A binder for this site has to satisfy several kinds of chemistry at once. The target, a thioredoxin domain-containing protein from Bacteroidota, presents loops and short stretches of helix where charged side chains, hydrophobic groups and polar backbone lie close together. Covering a hydrophobic group is usually rewarded, but burying a polar one without a partner carries a cost.

Target sequence: MKKSLFFGFVLLMSVFSISCNSQVKNDNEETVVKASGKIDVYYFHYTRRCVTCETVEDNTKLAIDNINKKRSEGDAILYHVLNLDDAATKAVADKFKVGGQSLIVTTGEKKVDITGNAFINAKNPVKIEEEISKATSKLLNQ

The starting design is a helical minibinder of 71 residues: SPNYTKRDIRRDYEVHKDHMRRRGLSRRDIREYDREYNRLERSRRFDEGNEEAMDRLEREFMRIMMRAMRR

Structure prediction before any mutation:
């Protein structure tokens, strides 16, 4: 309908899919305020990475996958890995008042910062899983 | 033997300092971290167990970062 194709090779892929879908569904990402009751985990990192930084990312994914095996699809914890040096990350980082590399568990309105405990236990996905589960319980029981 | 090399530990140390600078930690905080790294690097623990050395480095980094963030 509106335009179509136009693939000038690069331009096409970044913008238009959003334009088509956004008009039918929601406004900017903000509109999908996702919802209550759902838990999201955000790992914010920088471009320059340490070994421990990468280990935390990988073991957090393993921890979340393990938690989700025990959850229904509608209650699955979503994992977001975002680069703070990417301009697109700024809005999300500002929303959560994140000032640097962080691992947070959130319902959207409230958050629990588990960065310190996760990095001290970087090689232990069982301990990271415990921290995420504890943070989740704290958020949902408030 | 150890799971980390001395090169891995040095990489983490340099990246930690970059993170400290990005978060605006003071030169005093960064020098405190430098002194602890240098002490660790010269210790027998650094040569005997790089995993233990990495754990100590990570704990010291987090201690300084958490102290700074409480302000």
């Amino acid at each position: 309908m509106k335009k179509s194709l136009f693939f000038g090779f690069v331009l096409l892929m970044s913008v238009f899919s959003i334009s088509c879908n956004s008009q039918v569904k929601n406004d900017n990402e903000e509109t999908v305020v996702k919802a209550s009751g759902k838990i999201d985990v955000y790992y914010f990192h920088y471009t320059r990475r340490c070994v421990t930084c990468e280990t935390v990312e990988d073991n957090t994914k393993l921890a979340i996958d393990n938690i989700n095996k025990k959850r229904s699809e509608g209650d699955a914890i979503l994992y977001h890995v975002l680069n703070l040096d990417d301009a697109a990350t700024k809005a999300v980082a500002d929303k959560f008042k994140v000032g640097g590399q962080s691992l947070i568990v959130t319902t959207g309105e409230k958050k629990v910062d588990i960065t310190g405990n996760a990095f001290i236990n970087a090689k232990n996905p069982v301990k990271i899983e415990e921290e995420i589960s504890k943070a989740t319980s704290k958020l949902l029981n408030q | 033997s150890p799971n980390y090399t001395k090169r891995d530990i040095r990489r983490d140390y340099e990246v930690h300092k970059d993170h400290m600078r990005r978060r605006g930690l003071s030169r005093r905080d960064i020098r405190e971290y430098d002194r602890e790294y240098n002490r660790l690097e010269r210790s027998r623990r650094f040569d005997e167990g790089n995993e233990e050395a990495m754990d100590r480095l990570e704990r010291e980094f987090m201690r300084i970062m958490m102290r700074a963030m409480r302000r």

All structures here, and whether binding rises or falls, come from computation and have not been checked by experiment. Each step mutates the running best, which is initially the starting design. Mutated residues always belong to the binder, and the partners they touch belong to the target.

Step 1 combines Val15Phe and Glu51Arg. Val15, on helix 1, rests against target Arg48, Arg49 and Cys50, while Glu51, on helix 3, forms a salt bridge with Lys123. The pair is computed to be strongly unfavorable. No reliable binding arrangement emerges. The ring may crowd the target loop, or the arginine may repel Lys123.

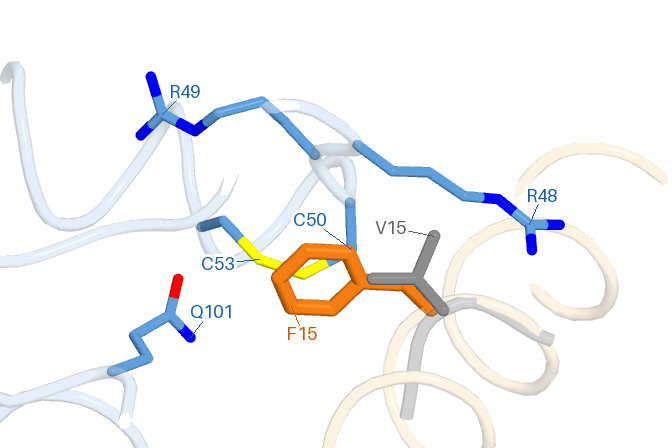
Val15Phe overlaid on the earlier pose near target Arg48, Arg49 and Cys50, with the old side chain gray, the new one orange and target residues blue. The close-ups each come from a single predicted structure, whose polar contacts are dashed; the text goes by what most predictions agree on, which may be fewer bonds.

Step 2 makes Asp12Phe and Arg59Lys. Asp12 touches target Cys50 and Val51, and hydrogen-bonds to the backbone of Val51 and Thr52 and to the Thr52 side chain. Arg59, on helix 3, lies against Ile120. Computed binding goes down sharply, and the binder finds no dependable placement. Aspartate suits the exposed backbone NH groups at the start of a target helix, which phenylalanine cannot satisfy, though Lys59 may share the blame.

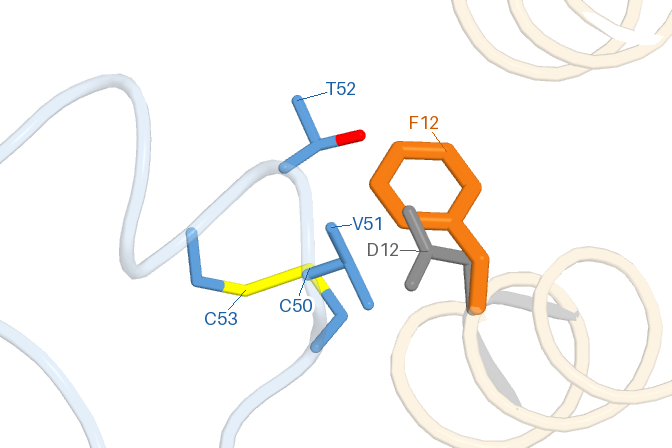
Asp12Phe overlaid on the earlier pose beside target Cys50, Val51 and Thr52.

Step 3 tries Phe61Ile, at a helix 3 position with no lasting target contact. It is expected to reduce affinity greatly. The predicted complex becomes uncertain, which the contacts do not explain.

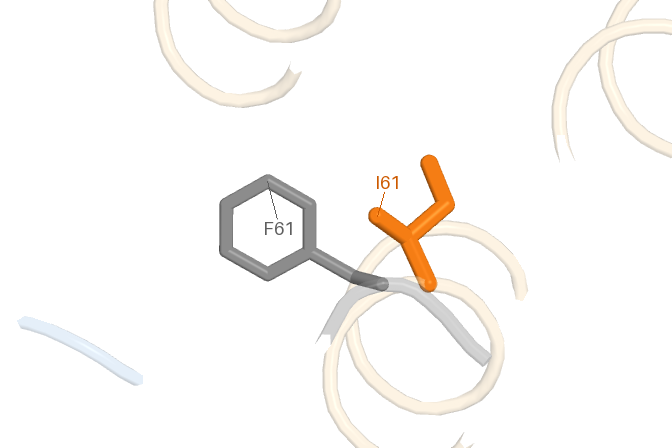
Phe61Ile, with no target residue close enough to draw.

Step 4 pairs Phe61Ile with Asp18Glu, on helix 1, where the aspartate only grazes target Arg48. This combination is computed to be favorable and becomes the running best. Glu18 lies along Arg48 and forms a salt bridge, while Ile61 stays clear of the target. Binder Pro2 and Asp55 gain bonds to Lys123, and His19 to the Arg48 backbone, although Arg23 loses its bond to Gly99. Comparison with step 3 points to Glu18, whose extra methylene probably brings the charge within reach.

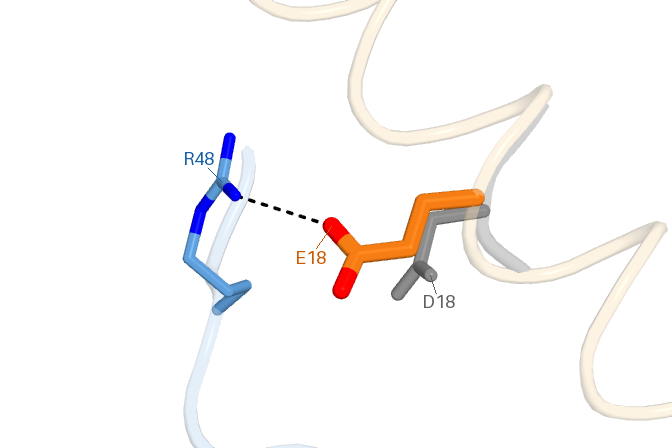
Asp18Glu beside target Arg48.

Step 5 introduces Asn3Gln, Glu18Met, Arg22Gln and Arg23Val. Asn3 and Arg23 brush target Lys123 and Gly99, respectively, while Glu18 pairs with Arg48, and Arg22 touches Tyr46 and pairs with Asp85. A steep loss of affinity is expected. No convincing complex forms, plausibly because neutral side chains cannot maintain those salt bridges.

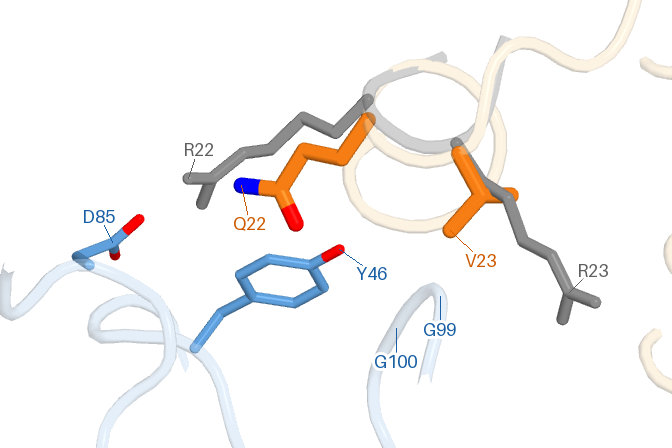
Arg22Gln and Arg23Val overlaid on the earlier pose near target Tyr46, Asp85 and Gly99.

Step 6 tests Met66Trp, on helix 3, where methionine covers target Thr115, Gly116 and Phe119. Computed binding goes down. The binder sits differently, with Trp66 touching Thr115 and Gly116 but missing Phe119. A flexible chain may follow this surface better than a broad, rigid ring.

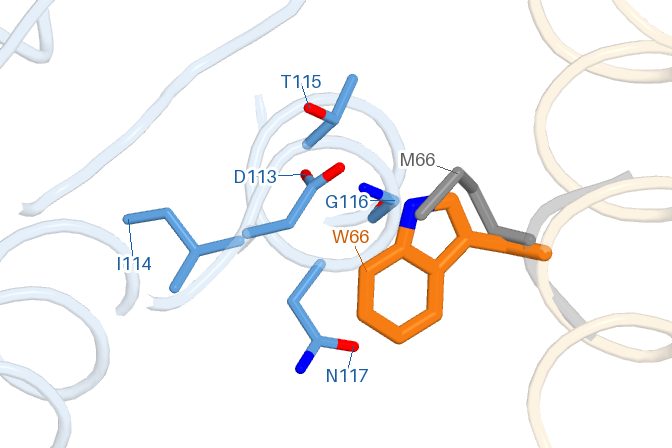
Met66Trp near target Thr115 and Gly116, with the old binder overlaid on the new pose.

Step 7 makes Pro2Glu and Arg59Glu. The Pro2 backbone hydrogen-bonds to target Lys123, and Arg59 leans on Ile120. Together they are computed to be highly unfavorable. The binder shifts, leaving Glu2 skimming Thr47 and Arg48, and Glu59 skimming Cys50 through Thr52. Binder Asp12 and Glu58 lose their bonds to Thr52, suggesting that the damage spreads beyond the mutated positions.

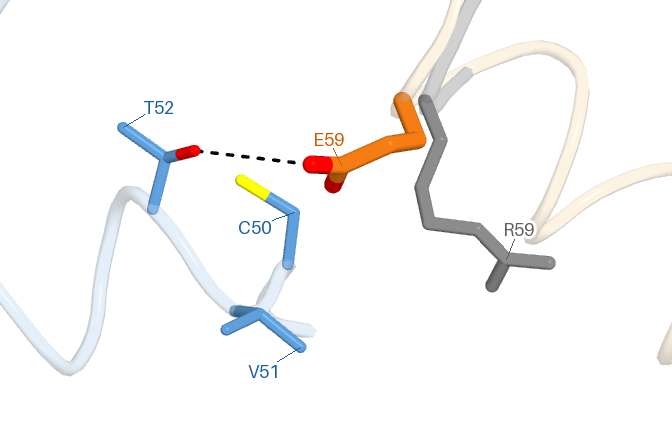
Arg59Glu near target Cys50, Val51 and Thr52, with the old binder overlaid on the new pose.

Step 8 brings Asp8Phe, Asp12Thr, Asp55Asn and Glu58Asp. Asp8 touches target Val51, Asp12 binds the Val51 and Thr52 backbone, Asp55 pairs with Lys123, and Glu58 hydrogen-bonds to Thr52. Computed binding drops steeply, with no trustworthy placement. Removing or shortening so many acidic side chains probably dismantles the polar network.

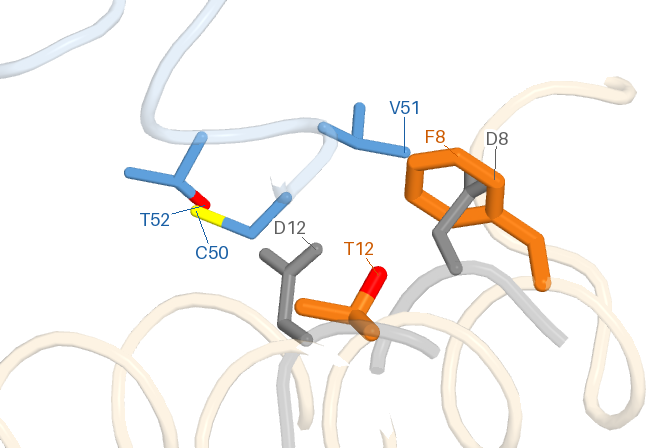
Asp12Thr and Asp8Phe overlaid on the earlier pose beside target Cys50, Val51 and Thr52.

Step 9 combines Tyr4Phe and His19Tyr. Tyr4, in the N-terminal loop, contacts target Val51 and Lys123, while His19 touches Tyr46 and bonds to the Arg48 backbone. The mutations are expected to reduce affinity. Both keep their partners, and Tyr19 adds Cys53, but the binder shifts. Its Asp55 loses the Lys123 salt bridge and its Met62 leaves Thr52 and Phe119, so helix 3 may be paying for the altered fit.

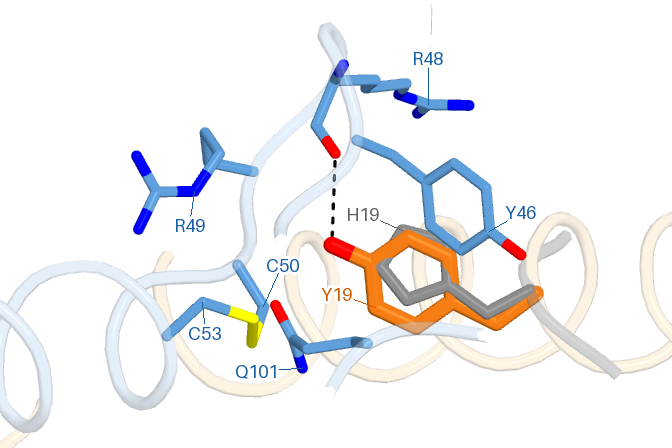
His19Tyr near target Tyr46, Arg48 and Cys53.

Step 10 applies Asp12Tyr, Glu18Tyr, Arg23Lys and Arg59Tyr. The old residues respectively bond to target Val51 and Thr52, pair with Arg48, graze Gly99 and touch Ile120. The set is computed to be very unfavorable. Where the binder sits is unresolved, perhaps because bulky rings replace well-placed carboxylates.

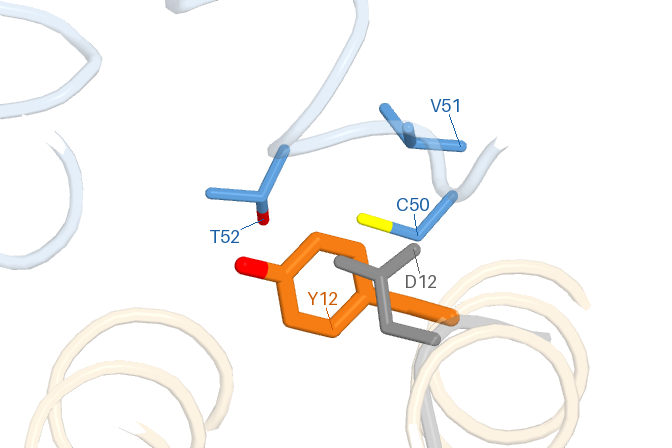
Asp12Tyr overlaid on the earlier pose beside target Cys50, Val51 and Thr52.

Step 11 tests Glu58His, on helix 3, where glutamate hydrogen-bonds to target Thr52. Computed binding goes up, and His58 joins the running best. The bond to Thr52 persists, binder His16 now meets Cys50, and Met65 replaces Met66 against Phe119. Histidine may supply the same polar link while being cheaper to shield from water than a carboxylate.

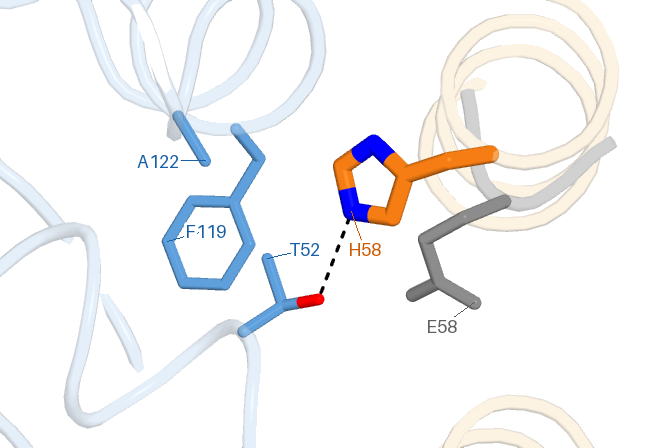
Glu58His near target Thr52, Phe119 and Ala122.

Step 12 makes Asp12Glu and Arg59Thr, changing the residue bonded to target Val51 and Thr52 and the one resting on Ile120. Affinity is expected to fall. The binder adopts another arrangement, with Glu12 touching Tyr46 and bonding to Gln101, and Thr59 only brushing Thr52, Phe119 and Ile120. Keeping the charge at position 12 does not preserve its partners here, so length may matter, although Thr59 could also drive the move.

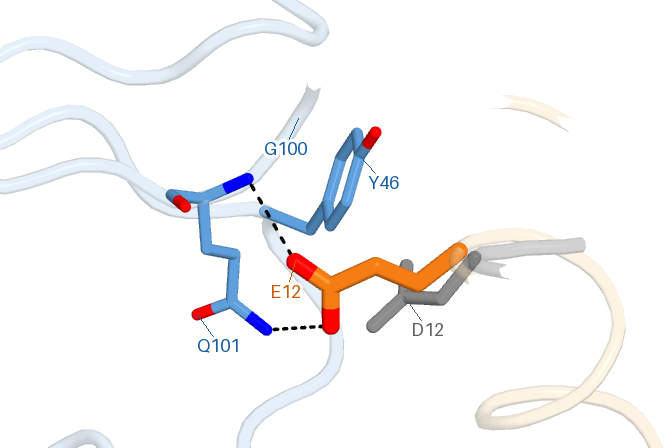
Asp12Glu near target Tyr46 and Gln101, with the old binder overlaid on the new pose.

Step 13 introduces Tyr4Gly, His16Phe, Arg27Glu and Arg44His. Tyr4 contacts target Val51 and Lys123, and His16 touches Cys50, while neither arginine has a steady partner. The set is expected to enhance affinity, and all four pass into the running best. Phe16 spans Cys50 and Phe119, whereas the other new residues make no stable contact. Binder Asn3 gains a bond to Thr52 and His58 settles against Thr52 and Lys123, though Asp8, Arg11 and Met65 each lose an interaction. Hydrophobic packing by Phe16 is a plausible contributor, but it is not tested alone.

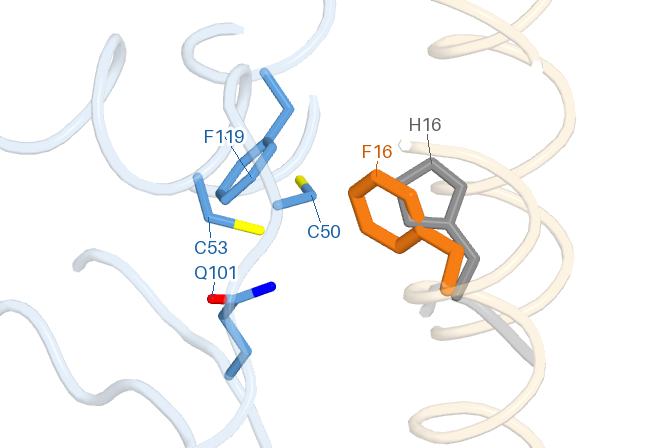
His16Phe near target Cys50, Cys53 and Phe119.

Step 14 tries Arg59Glu by itself, replacing the side chain on target Ile120. Computed binding goes down by a wide margin. The binder rearranges so that Glu59 bonds to the Val51 and Thr52 backbone, the site previously held by Asp12. The new carboxylate may compete for that spot while covering Ile120 less well than arginine's long chain.

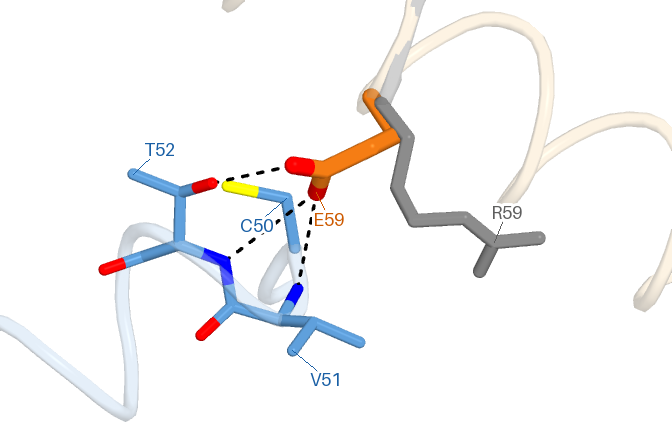
Arg59Glu beside target Cys50, Val51 and Thr52, with the old binder overlaid on the new pose.

Step 15 pairs Arg22Ser with Arg23Tyr. Arg22 touches target Tyr46 and forms a salt bridge with Asp85, and Arg23 rests on Gly99. The result is computed to be strongly unfavorable. Tyr23 covers Gly99 and Gly100, and Ser22 still meets Tyr46, but the salt bridge is gone. The added packing apparently cannot replace it.

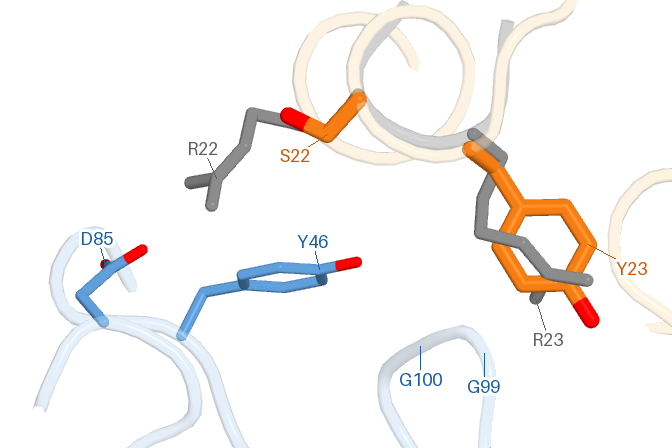
Arg23Tyr and Arg22Ser near target Tyr46, Asp85, Gly99 and Gly100.

Step 16 makes Glu18Lys, Arg23Asp, Arg59Asp and Met62Val. The first three positions meet target Arg48, Gly99 and Ile120, and Met62 lies across Thr52, Phe119 and Ile120. These mutations are expected to reduce affinity severely. No settled complex is predicted. Lysine facing Arg48 and a shortened hydrophobic side chain are both reasonable suspects.

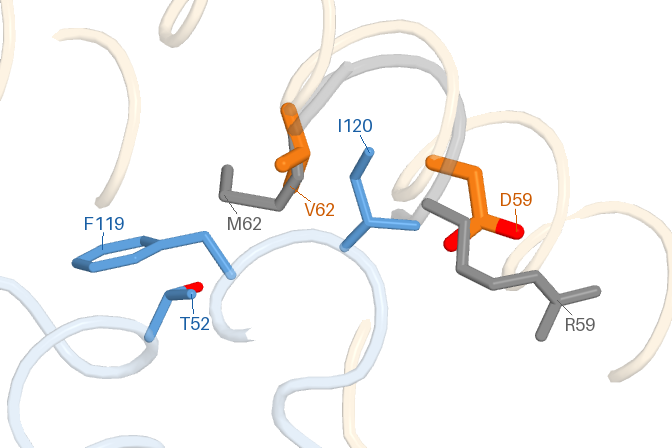
Met62Val and Arg59Asp near target Thr52, Phe119 and Ile120.

Step 17 combines Arg23Asn and Arg59Val, at the positions resting on target Gly99 and Ile120. Computed binding falls substantially. Both replacements make only glancing contact, and binder His58 loses Lys123. The shorter side chains probably lack the necessary reach.

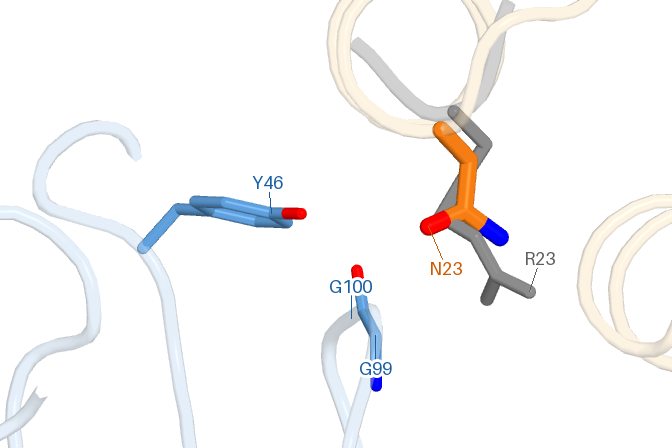
Arg23Asn near target Tyr46, Gly99 and Gly100.

Step 18 applies Asn3His, Val15Trp, His19Ser and Met62Gly. Asn3 bonds to target Thr52 and Lys123, Val15 and His19 sit against the loop around Arg48, and Met62 covers Thr52, Phe119 and Ile120. A large reduction in affinity is expected, and the binder's position cannot be pinned down. Crowding at position 15 and gaps at 19 and 62 could all contribute.

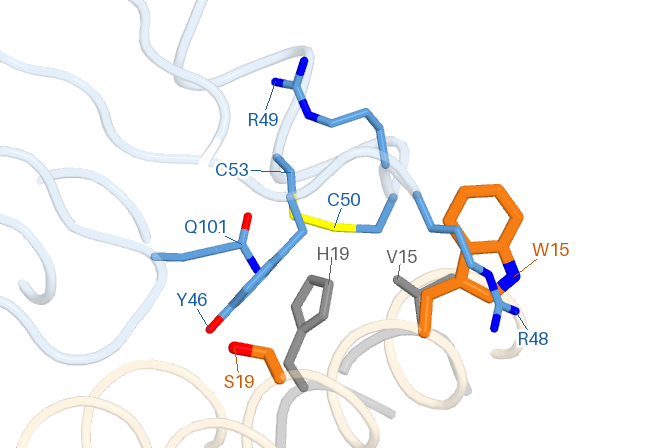
Val15Trp and His19Ser near target Tyr46, Arg48, Arg49 and Cys50.

Step 19 makes Arg22Ser and Arg59Phe, replacing the partner of target Tyr46 and Asp85 and the residue on Ile120. This pair is computed to be highly unfavorable. Phe59 keeps the Ile120 contact and Ser22 keeps Tyr46, but the Asp85 salt bridge disappears. That loss is shared with step 15, making it the likeliest cause, though Arg22Ser is never isolated.

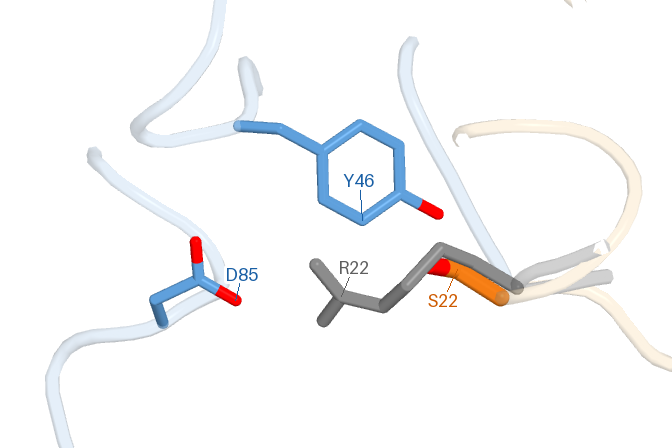
Arg22Ser near target Tyr46 and Asp85.

The overall best is the design from step 13, carrying Tyr4Gly, His16Phe, Asp18Glu, Arg27Glu, Arg44His, Glu58His and Phe61Ile. Its interface is modelled with confidence, and it is predicted to bind far better than the starting design.

Its sequence is: SPNGTKRDIRRDYEVFKEHMRRRGLSERDIREYDREYNRLERSHRFDEGNEEAMDRLHREIMRIMMRAMRR

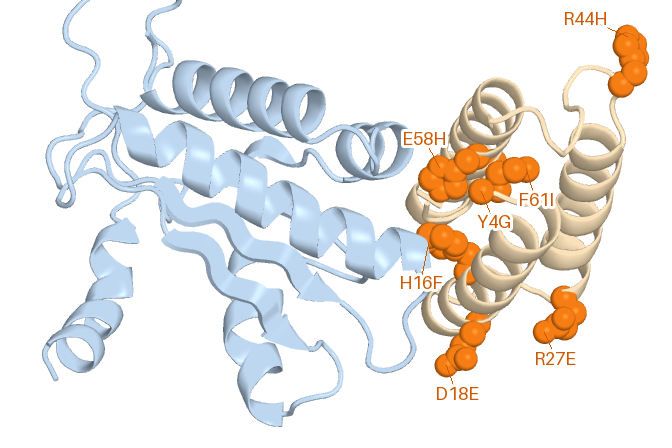
The whole final complex, with the target pale blue, the binder pale orange and side chains that differ from the start as orange spheres.

On binder helix 1, the predictions favor a short carboxylate, Asp12, at the backbone of target Val51 and Thr52, with Glu18 reaching Arg48 and Arg22 reaching Asp85. Among these sit compact Val15 against the target loop, His19 bonding to its backbone, Phe16 spanning Cys50 and Phe119, and long Arg23 over Gly99. On helix 3, they favor Asp55 opposite Lys123, histidine at 58 beside Thr52, and the long, flexible Arg59, Met62 and Met66 over the surface around Phe119 and Ile120. Binder Pro2 and Asn3 add backbone bonds to Lys123.

The predictions argue against replacing Asp12, breaking the salt bridges, putting large rings at positions 15 or 66, or placing an acid at 59. Many of these preferences rest on combined mutations, so the firmest support is for Glu18 and His58 and against Glu59 and Trp66.